Fitting a helical minibinder to a GntR-family regulator

This site posed a problem of mixed chemistry: arginines and acidic side chains lay close to nonpolar residues, and much of the surface was loop. A binder had to cover the greasy parts while finding partners for the charges and backbone groups around them. The target was a GntR-family transcriptional regulator from Caenispirillum salinarum, and the binder was a 79-residue helical miniprotein.

Target sequence: MTTTAGLRAPEVAAPDEDAIRDAIRLAIEDHRLRPGTRLVEEQLAGVFGVSRARVRAALRDLARDHLVVHRRNRGACVAAPRPEEAREVFHARRLLEETLVRVLARRRPASALRALADHVEAEAAAHARGDRREEIRLSGDFHLLLAEQVGNGILTGYLRDLVARSSLIIALYEHRAARCCSAVDHRRLLAALDTGDEAGAAAEMTRHLADIEDRLVLVERAEEQVDLRAVFGGEAPSGA

Starting binder: SLEELANLFVEDDDTDEEIAQLRLLTKYAKQNLESTRGPLTEEQVKALARFVKDLMKNGAGDNDDIIFEAQQRFKERFR

Here is the predicted structure of the unmutated complex.
């Protein structure tokens, strides 16, 4: 082995703020970045080959979307939603996604059903090979693909934010013994969509989201067991 | 009230910590179940508190394990 890095490709053009934001969002969604992880601007600037200012702008965008929080003396961190927020996120998803699947059941566009079916098979394949990170990503992507087939960009945008926040919630609260195979639920939903069963599709989506929520242990998490700096700084620990 | 219903399962040899644990874990499990089901009936809350108490006595897990298993037992019994 002479050298594996002796002929390096030229450095790719530095990503813009949107590309940095999207890369960090994806890492949050597939659990490479866990809730509470510090997002050190200097390290990210080094990783992306960009200025700290560009990273800061991307982190500001993510904070507006509730995926990042700024903490005193720690800077930006990946968000860690509290149980009340988690319940609100899943409630909003139930209301929105029930409506979306009813629209698809009525319209039943063949190309949409094919795209969703192909996606479910990719979910099943990721599950079968034990690729948990890919399975998590594909499970969330199924819901976004479904919303995209309805064709309302505003609703798709809202759902994208809710799905990303759901991924944080699952990372925080999903019990380790929970058994999960999203492909099974998504296949049942597809069967209802394929037959035009509007009420059945709504029921399957509602059941699916409730099953996800039921696997969570929504318990107030102490931010650190007695953080003396927070206590002496005049700020009470969050949670019970 | 939740405290009154959970107190039905307090035993003479329970410590103050165990009593507080029973109430807290029942509260969390109740809140989680109500998110998708609406308010639980008094009978359902009593059953949930019994599940939590039994799991505290016989469980080999932490508080999260107890809450999770109590929620699963509840769903099996009350669908």
């Amino acid at each position: 082995m002479t050298t594996t890095a002796g002929l390096r490709a030229p450095e790719v053009a530095a990503p813009d703020e949107d590309a940095i934001r999207d890369a960090i969002r994806l890492a949050i969604e597939d659990h490479r970045l866990r809730p509470g992880t510090r997002l050190v601007e200097e390290q990210l600037a080094g990783v992306f080959g960009v200025s700290r200012a560009r990273v800061r702008a991307a982190l500001r965008d993510l904070a507006r979307d509730h995926l990042v929080v700024h903490r005193r003396n720690r800077g930006a961190c990946v968000a860690a939603p509290r149980p009340e927020e988690a319940r609100e996120v899943f409630h909003a998803r139930r209301l929105l996604e029930e409506t979306l699947v009813r629209v698809l059941a009525r319209r039943r566009p063949a190309s949409a059903l094919r795209a969703l079916a192909d996606h479910v098979e990719a979910e099943a394949a990721a599950h079968a090979r034990g690729d948990r990170r890919e399975e998590i990503r594909l499970s969330g992507d199924f819901h976004l693909l479904l919303a995209e087939q309805v064709g309302n960009g505003i609703l798709t945008g809202y759902l994208r934010d809710l799905v990303a926040r759901s991924s944080l919630i699952i990372a925080l609260y999903e019990h380790r013994a929970a058994r999960c195979c999203s492909a099974v639920d998504h296949r049942r939903l597809l069967a209802a969509l394929d037959t035009g069963d509007e009420a059945g599709a709504a029921a399957e989506m509602t059941r699916h989201l409730a099953d996800i929520e039921d696997r969570l242990v929504l318990v107030e998490r102490a931010e650190e067991q007695v953080d003396l700096r927070a206590v002496f700084g005049g700020e009470a620990p969050s949670g019970a | 009230s939740l405290e009154e219903l959970a107190n039905l399962f307090v035993e003479d040899d329970d410590t103050d910590e165990e009593i507080a644990q029973l109430r807290l874990l029942t509260k969390y499990a109740k809140q989680n179940l109500e998110s998708t089901r609406g308010p639980l009936t008094e009978e359902q809350v009593k059953a949930l508190a019994r599940f939590v108490k039994d799991l505290m006595k016989n469980g080999a897990g932490d508080n999260d394990d107890i809450i999770f298993e109590a929620q699963q037992r509840f769903k099996e019994r009350f669908r």

All structures and binding effects here were computed, so they are plausible estimates rather than measurements.

The starting binder engaged the target through helix 2 (Y28, N32, S35, T36) and helix 4 (D64, D65, I67, F68, Q71, K75). Each trial made replacements in the best binder so far, called the parent, and was compared with it.

Trial 1. D65→H, F68→T, Q71→T and K75→Y, all in helix 4, were predicted to be very damaging. In the parent, D65 paired with target H175 and R176, and F68 lay against target H175, A177, A178, R215 and V217. Binder Q71 hydrogen-bonded to the backbone of target L216, and K75 rested on target D214. The variant could not be placed reliably, perhaps because it gave up a salt bridge and a broad aromatic contact at once.

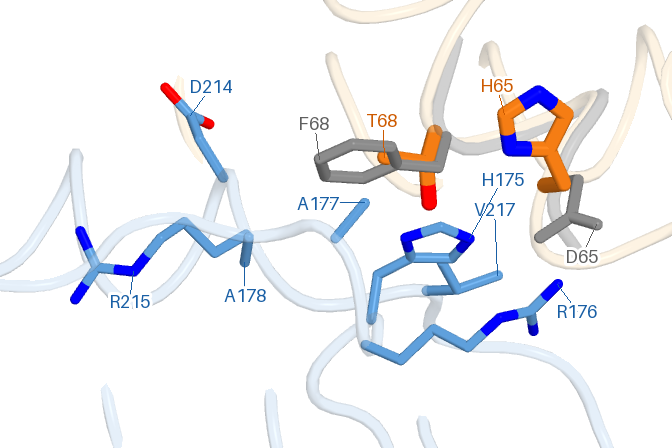
F68→T and D65→H overlaid on the parent's pose near target H175, R176 and V217, with old side chains gray, new ones orange and target residues blue. The close-ups each come from a single predicted structure, whose polar contacts are dashed; the description keeps to bonds found in a majority of the models.

Trial 2. N32→M and T36→H in helix 2, with K75→N, were predicted to be neutral, and the parent was kept. M32 gave up a hydrogen bond to target R87 but stayed on L218 and reached E213. H36 retained contact with target A210 and E213 and added R94, while both H36 and N75 hydrogen-bonded to target D214. The gains and losses may have cancelled.

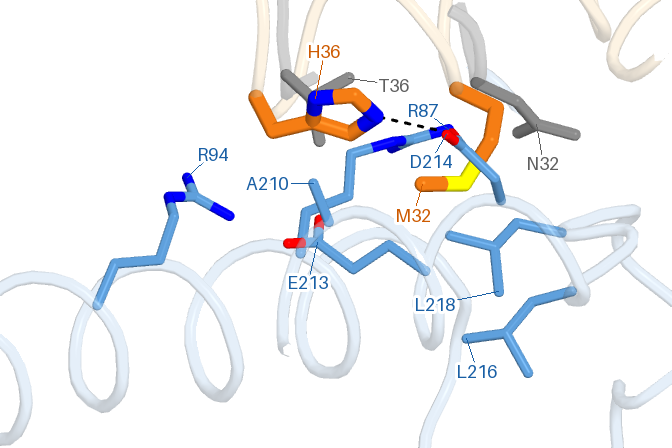
T36→H and N32→M beside target R94, E213, D214 and L218.

Trial 3. With I67→L and Q71→Y in helix 4, predicted binding was weaker. I67 had leaned on target V217, and Q71 had bonded to the neighboring L216 backbone. No dependable pose emerged. A rigid tyrosine may have been unable to reproduce that bond, although the differently branched leucine could also have contributed.

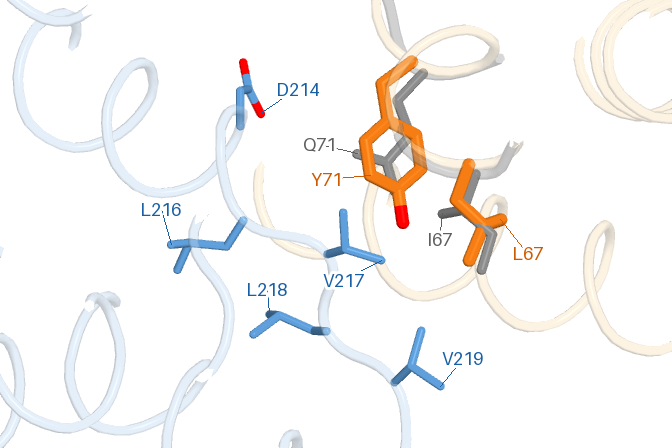
Q71→Y and I67→L laid onto the parent's pose near target L216 and V217.

Trial 4. The variant carrying S35→I, D64→K, F68→Y and K75→R was predicted to bind worse. I35 touched target R87 and L218 but lacked the parent's hydrogen bonds to R94 and E213. Reversing the charge at binder position 64 removed the salt bridge to target R221. Y68 no longer reached target A177 or R215, and the unchanged Q71 lost its backbone bond. A new salt bridge from R75 to target D214 apparently did not compensate.

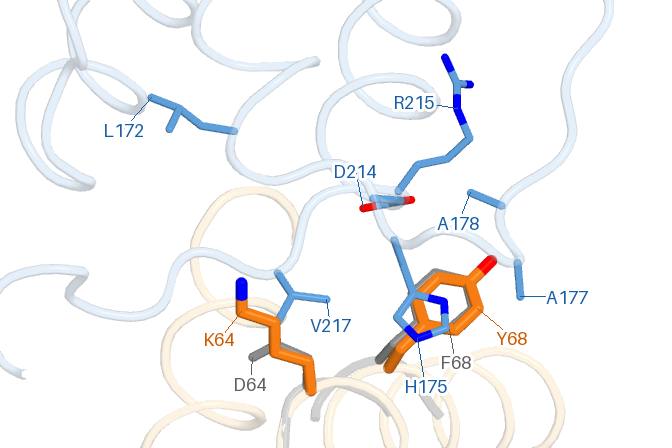
F68→Y and D64→K with target H175, A178 and V217.

Trial 5. Y28→I, Q31→N, S35→T and D65→E were computed to be highly unfavorable. Y28 had covered target V219, and Q31 had only grazed target R87. S35 had hydrogen-bonded to target E213 and, through the backbone, to R94, while D65 had held target H175 and R176. Most of these replacements looked conservative, but hydrogen bonds are sensitive to reach and angle. Without a trustworthy pose, the cause stayed open.

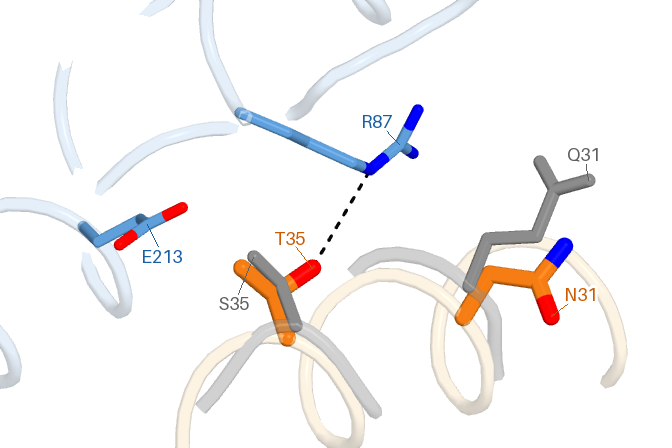
S35→T and Q31→N next to target R87 and E213.

Trial 6. N32→W, S35→Y and D65→Y made predicted binding much weaker. Each put a large aromatic in place of a small hydrogen-bonding residue, whose target partners had included R87, E213 and H175, respectively. The complex was not modelled with confidence, and crowding and lost polar pairing were both plausible reasons.

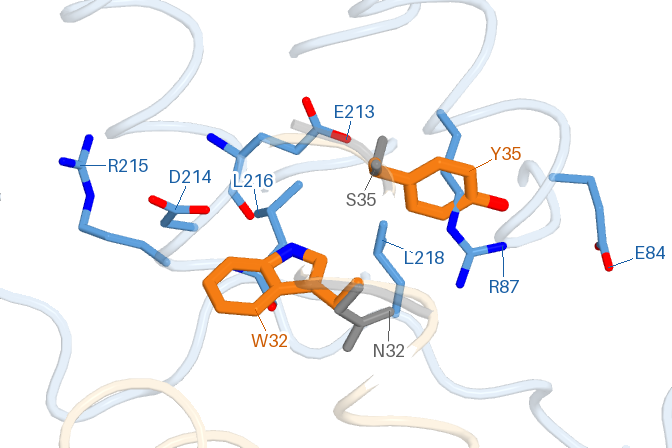
N32→W and S35→Y superposed on the parent's pose near target R87, E213 and L218.

Trial 7. Together, Q31→H, S35→L, F68→W and K75→D were predicted to be strongly deleterious. No clear binding mode was found. Judging from the parent, leucine removed a hydroxyl beside target E213, tryptophan enlarged a ring already in broad contact, and aspartate brought a negative charge toward target D214.

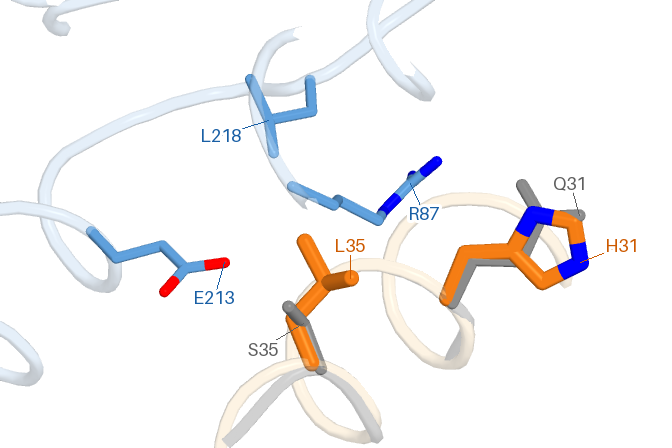
S35→L and Q31→H on the parent's pose, with target R87, E213 and L218.

Trial 8. F51→L in helix 3, with F68→Y and Q71→K, was predicted to be advantageous, and this variant became the parent. Y68 kept all of phenylalanine's contacts. K71 hydrogen-bonded to the backbone of target D214 as well as L216, a role that suits a flexible side chain ending in an amine. Binder N32 also gained a bond to the backbone of target L218, while L51 made no steady target contact. Since Y68 had also appeared in trial 4, lysine was a tempting explanation, but its effect was not isolated.

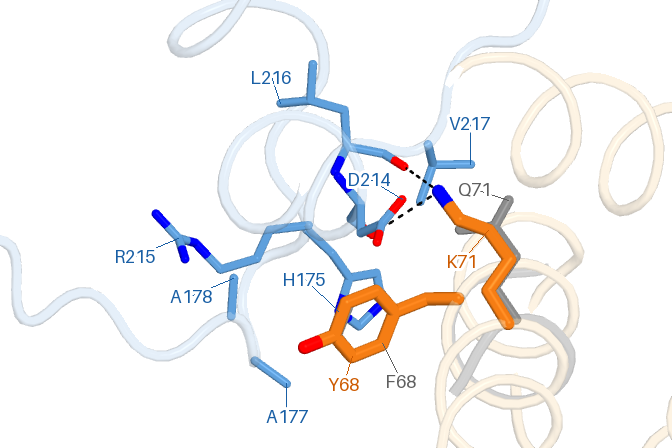
F68→Y and Q71→K among target H175, D214, L216 and V217.

Trial 9. After T36→S, K71→N and K75→E, the binder was predicted to bind far worse. In the new parent all three positions engaged target D214: T36 by a hydrogen bond, K71 at its backbone and K75 by a salt bridge. The variant's placement was uncertain. Asparagine may have been too short, and glutamate may have repelled the target's acid.

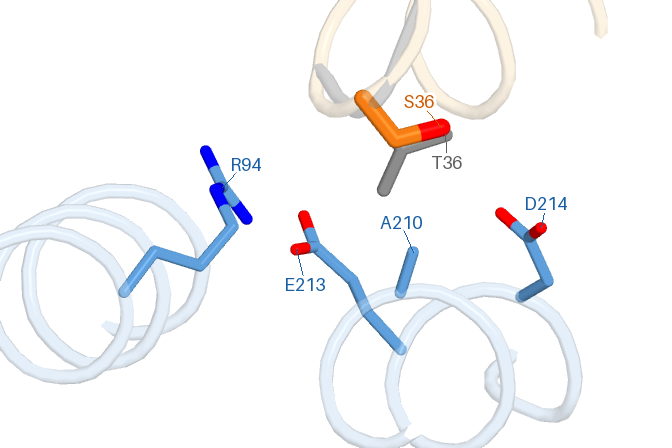
T36→S overlaid on the parent's pose beside target A210, E213 and D214.

Trial 10. L22→F and Q31→E in helix 2 were predicted to be beneficial, and both were carried forward. Neither position touched the target consistently before or after, so the contacts did not explain the gain.

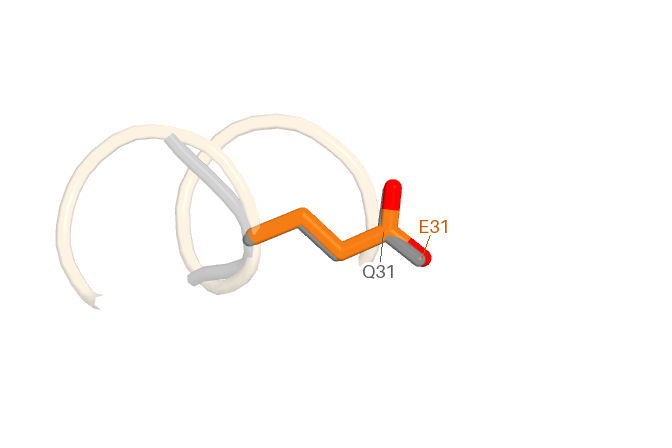
Q31→E, with no target residue close enough to be drawn.

Trial 11. The pair N32→W and K71→I was computed to be very unfavorable. N32 had bonded to the target backbone at L218, and K71 had done so at D214 and L216. No reliable pose was obtained, but isoleucine has no side-chain donor, and tryptophan was unlikely to match asparagine's geometry.

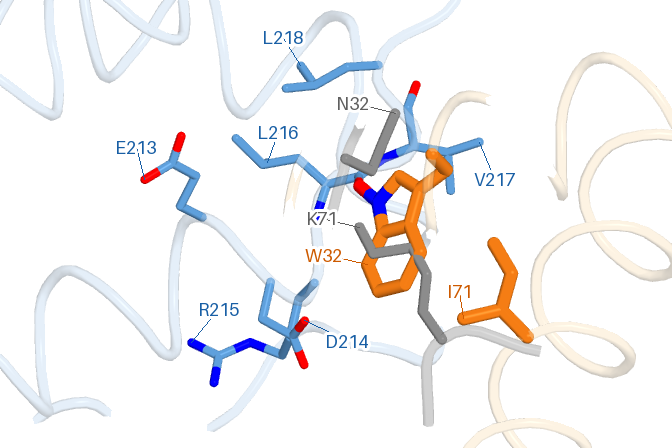
N32→W and K71→I near target D214, L216 and L218.

Trial 12. With K30→A (helix 2), E43→K (helix 3), G59→N (a loop) and K75→L, predicted binding was stronger, and all four passed into the parent. L75 still rested against target D214 without lysine's salt bridge, suggesting that this charge pair was dispensable. The other positions had no lasting target contact, and the source of the gain was unclear.

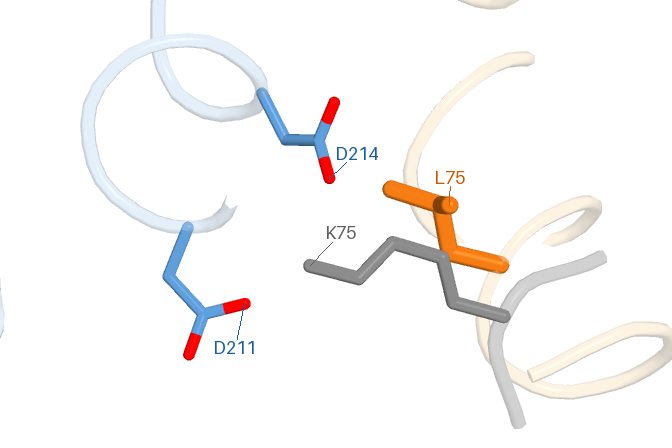
K75→L beside target D211 and D214.

Trial 13. N32→V with Y68→L was predicted to be severely damaging. Valine could not supply asparagine's side-chain bond to target L218. Leucine offered less surface than the ring that had stretched from target H175 to V217. Either loss might explain why the variant had no convincing placement.

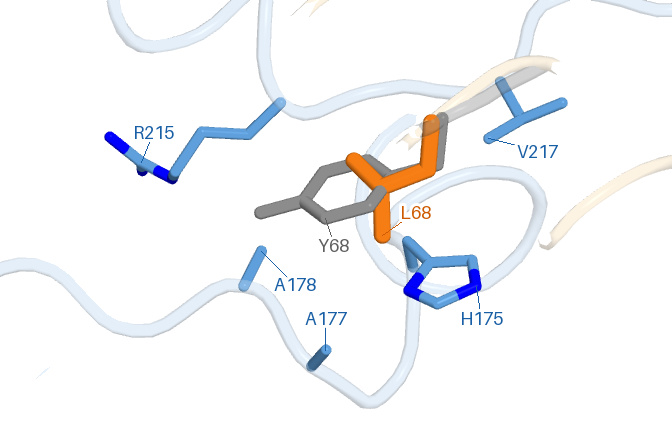
Y68→L laid onto the parent's pose among target H175, A177, A178, R215 and V217.

Trial 14. Predicted binding was far weaker with N32→Y and D64→Y. N32 had held the backbone of target L218, while D64 had touched target V217 and paired with R221. The pose was unresolved, but neutral tyrosine could not keep that salt bridge, and the rings may have crowded the target loop.

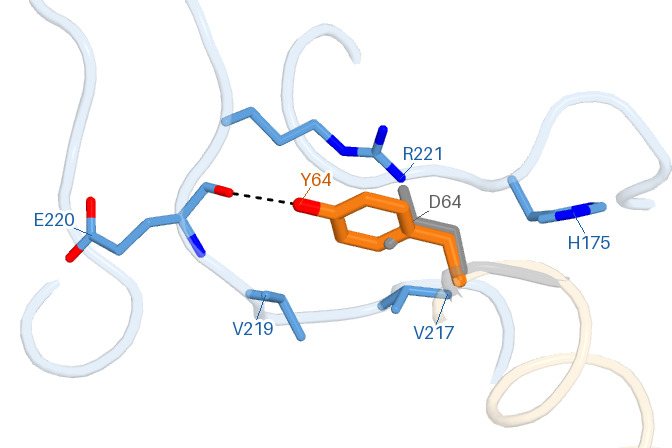
D64→Y near target V217, V219 and R221.

Trial 15. S35→R, I67→T and Y68→R were predicted to be highly deleterious. S35 had sat against target R87, I67 against target V217, and Y68 against a target patch including R215. With no firm pose to inspect, arginine repulsion and poorer nonpolar cover of target V217 remained inferences.

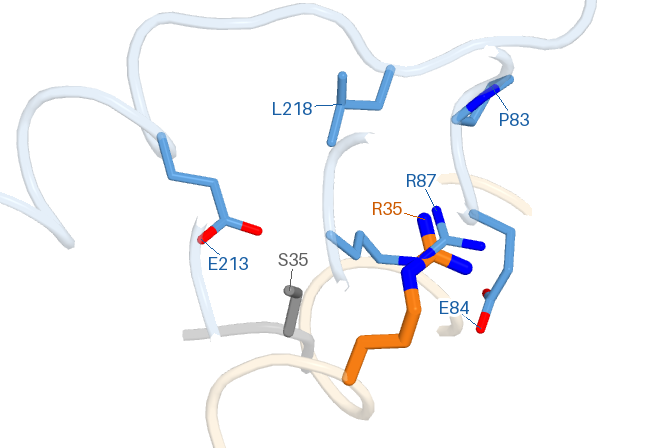
S35→R on the parent's pose near target E84, R87 and E213.

Trial 16. The combination of N32→D, S35→H, N63→L and Y68→L was predicted to bind much worse. Binder N63 had no regular target contact, but the other replacements disturbed the partners of target L218, E213 and the patch around A178. Charged aspartate, unlike asparagine, cannot donate a side-chain hydrogen bond. The variant could not be positioned with any certainty.

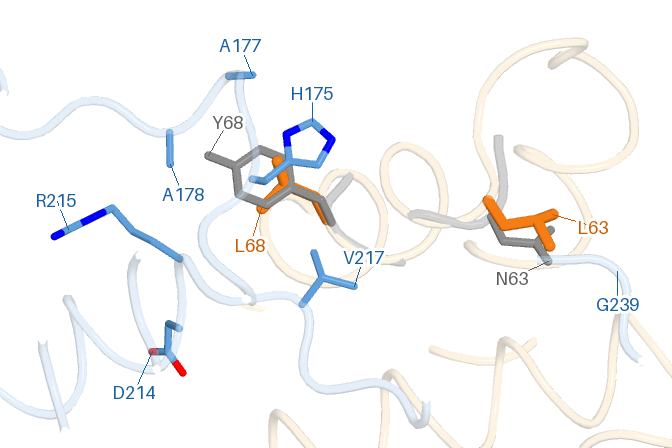
Y68→L and N63→L superposed on the parent's pose with target H175, A178 and V217.

Trial 17. Y28→Q, S35→K and D62→E were computed to be strongly unfavorable. Q28 still touched target V219, whereas K35 stayed on target R87 but lost the hydrogen bonds to R94 and E213. In the binder loop, E62 gave up a marginal contact with target R176, and binder T36 no longer packed against target D214. The losses at position 35 echoed trial 4, making it a likely contributor.

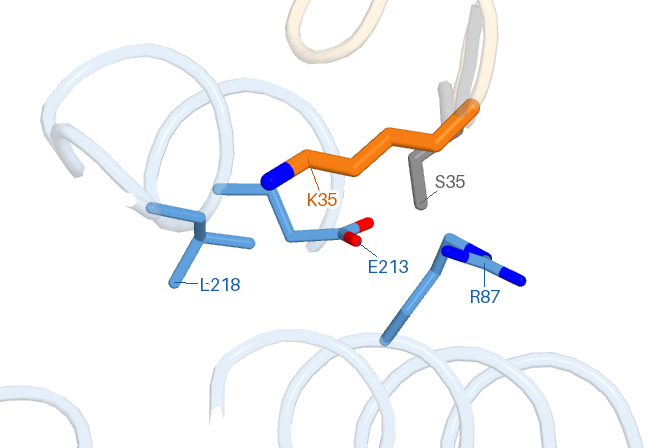
S35→K with target R87, E213 and L218.

The best design came from trial 12 and was predicted to bind far better than the start. It carried L22→F, K30→A, Q31→E, E43→K, F51→L, G59→N, F68→Y, Q71→K and K75→L.

Final binder: SLEELANLFVEDDDTDEEIAQFRLLTKYAAENLESTRGPLTEKQVKALARLVKDLMKNNAGDNDDIIYEAKQRFLERFR

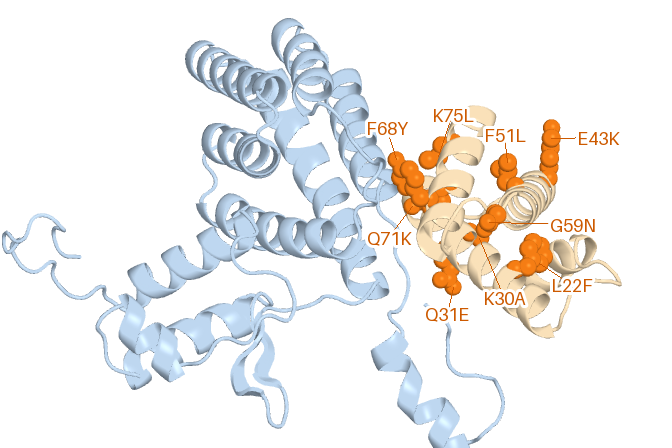
The final complex, with the target pale blue, the binder pale orange and side chains that differ from the start as orange spheres.

On binder helix 4, the predictions favored phenylalanine or tyrosine at 68, with I67 beside it on target V217, and aspartates at 64 and 65 facing target R221 and R176. They also favored hydrogen bonds to the target backbone from D214 to L218, supplied in the final binder by N32, Q72 and the long, flexible K71. Position 75 accepted lysine, asparagine or leucine. On helix 2, they favored keeping Y28 on target V219 and a small serine at 35 beside target E213, with threonine or histidine at 36.

The predictions argued against anything larger than serine at 35, aromatics at 32 (though methionine was tolerated), nonaromatic residues at 68, short or hydrophobic ones at 71, acids at 75, and replacing either aspartate at 64 or 65. Every trial combined replacements, so these preferences were inferred from patterns across the variants.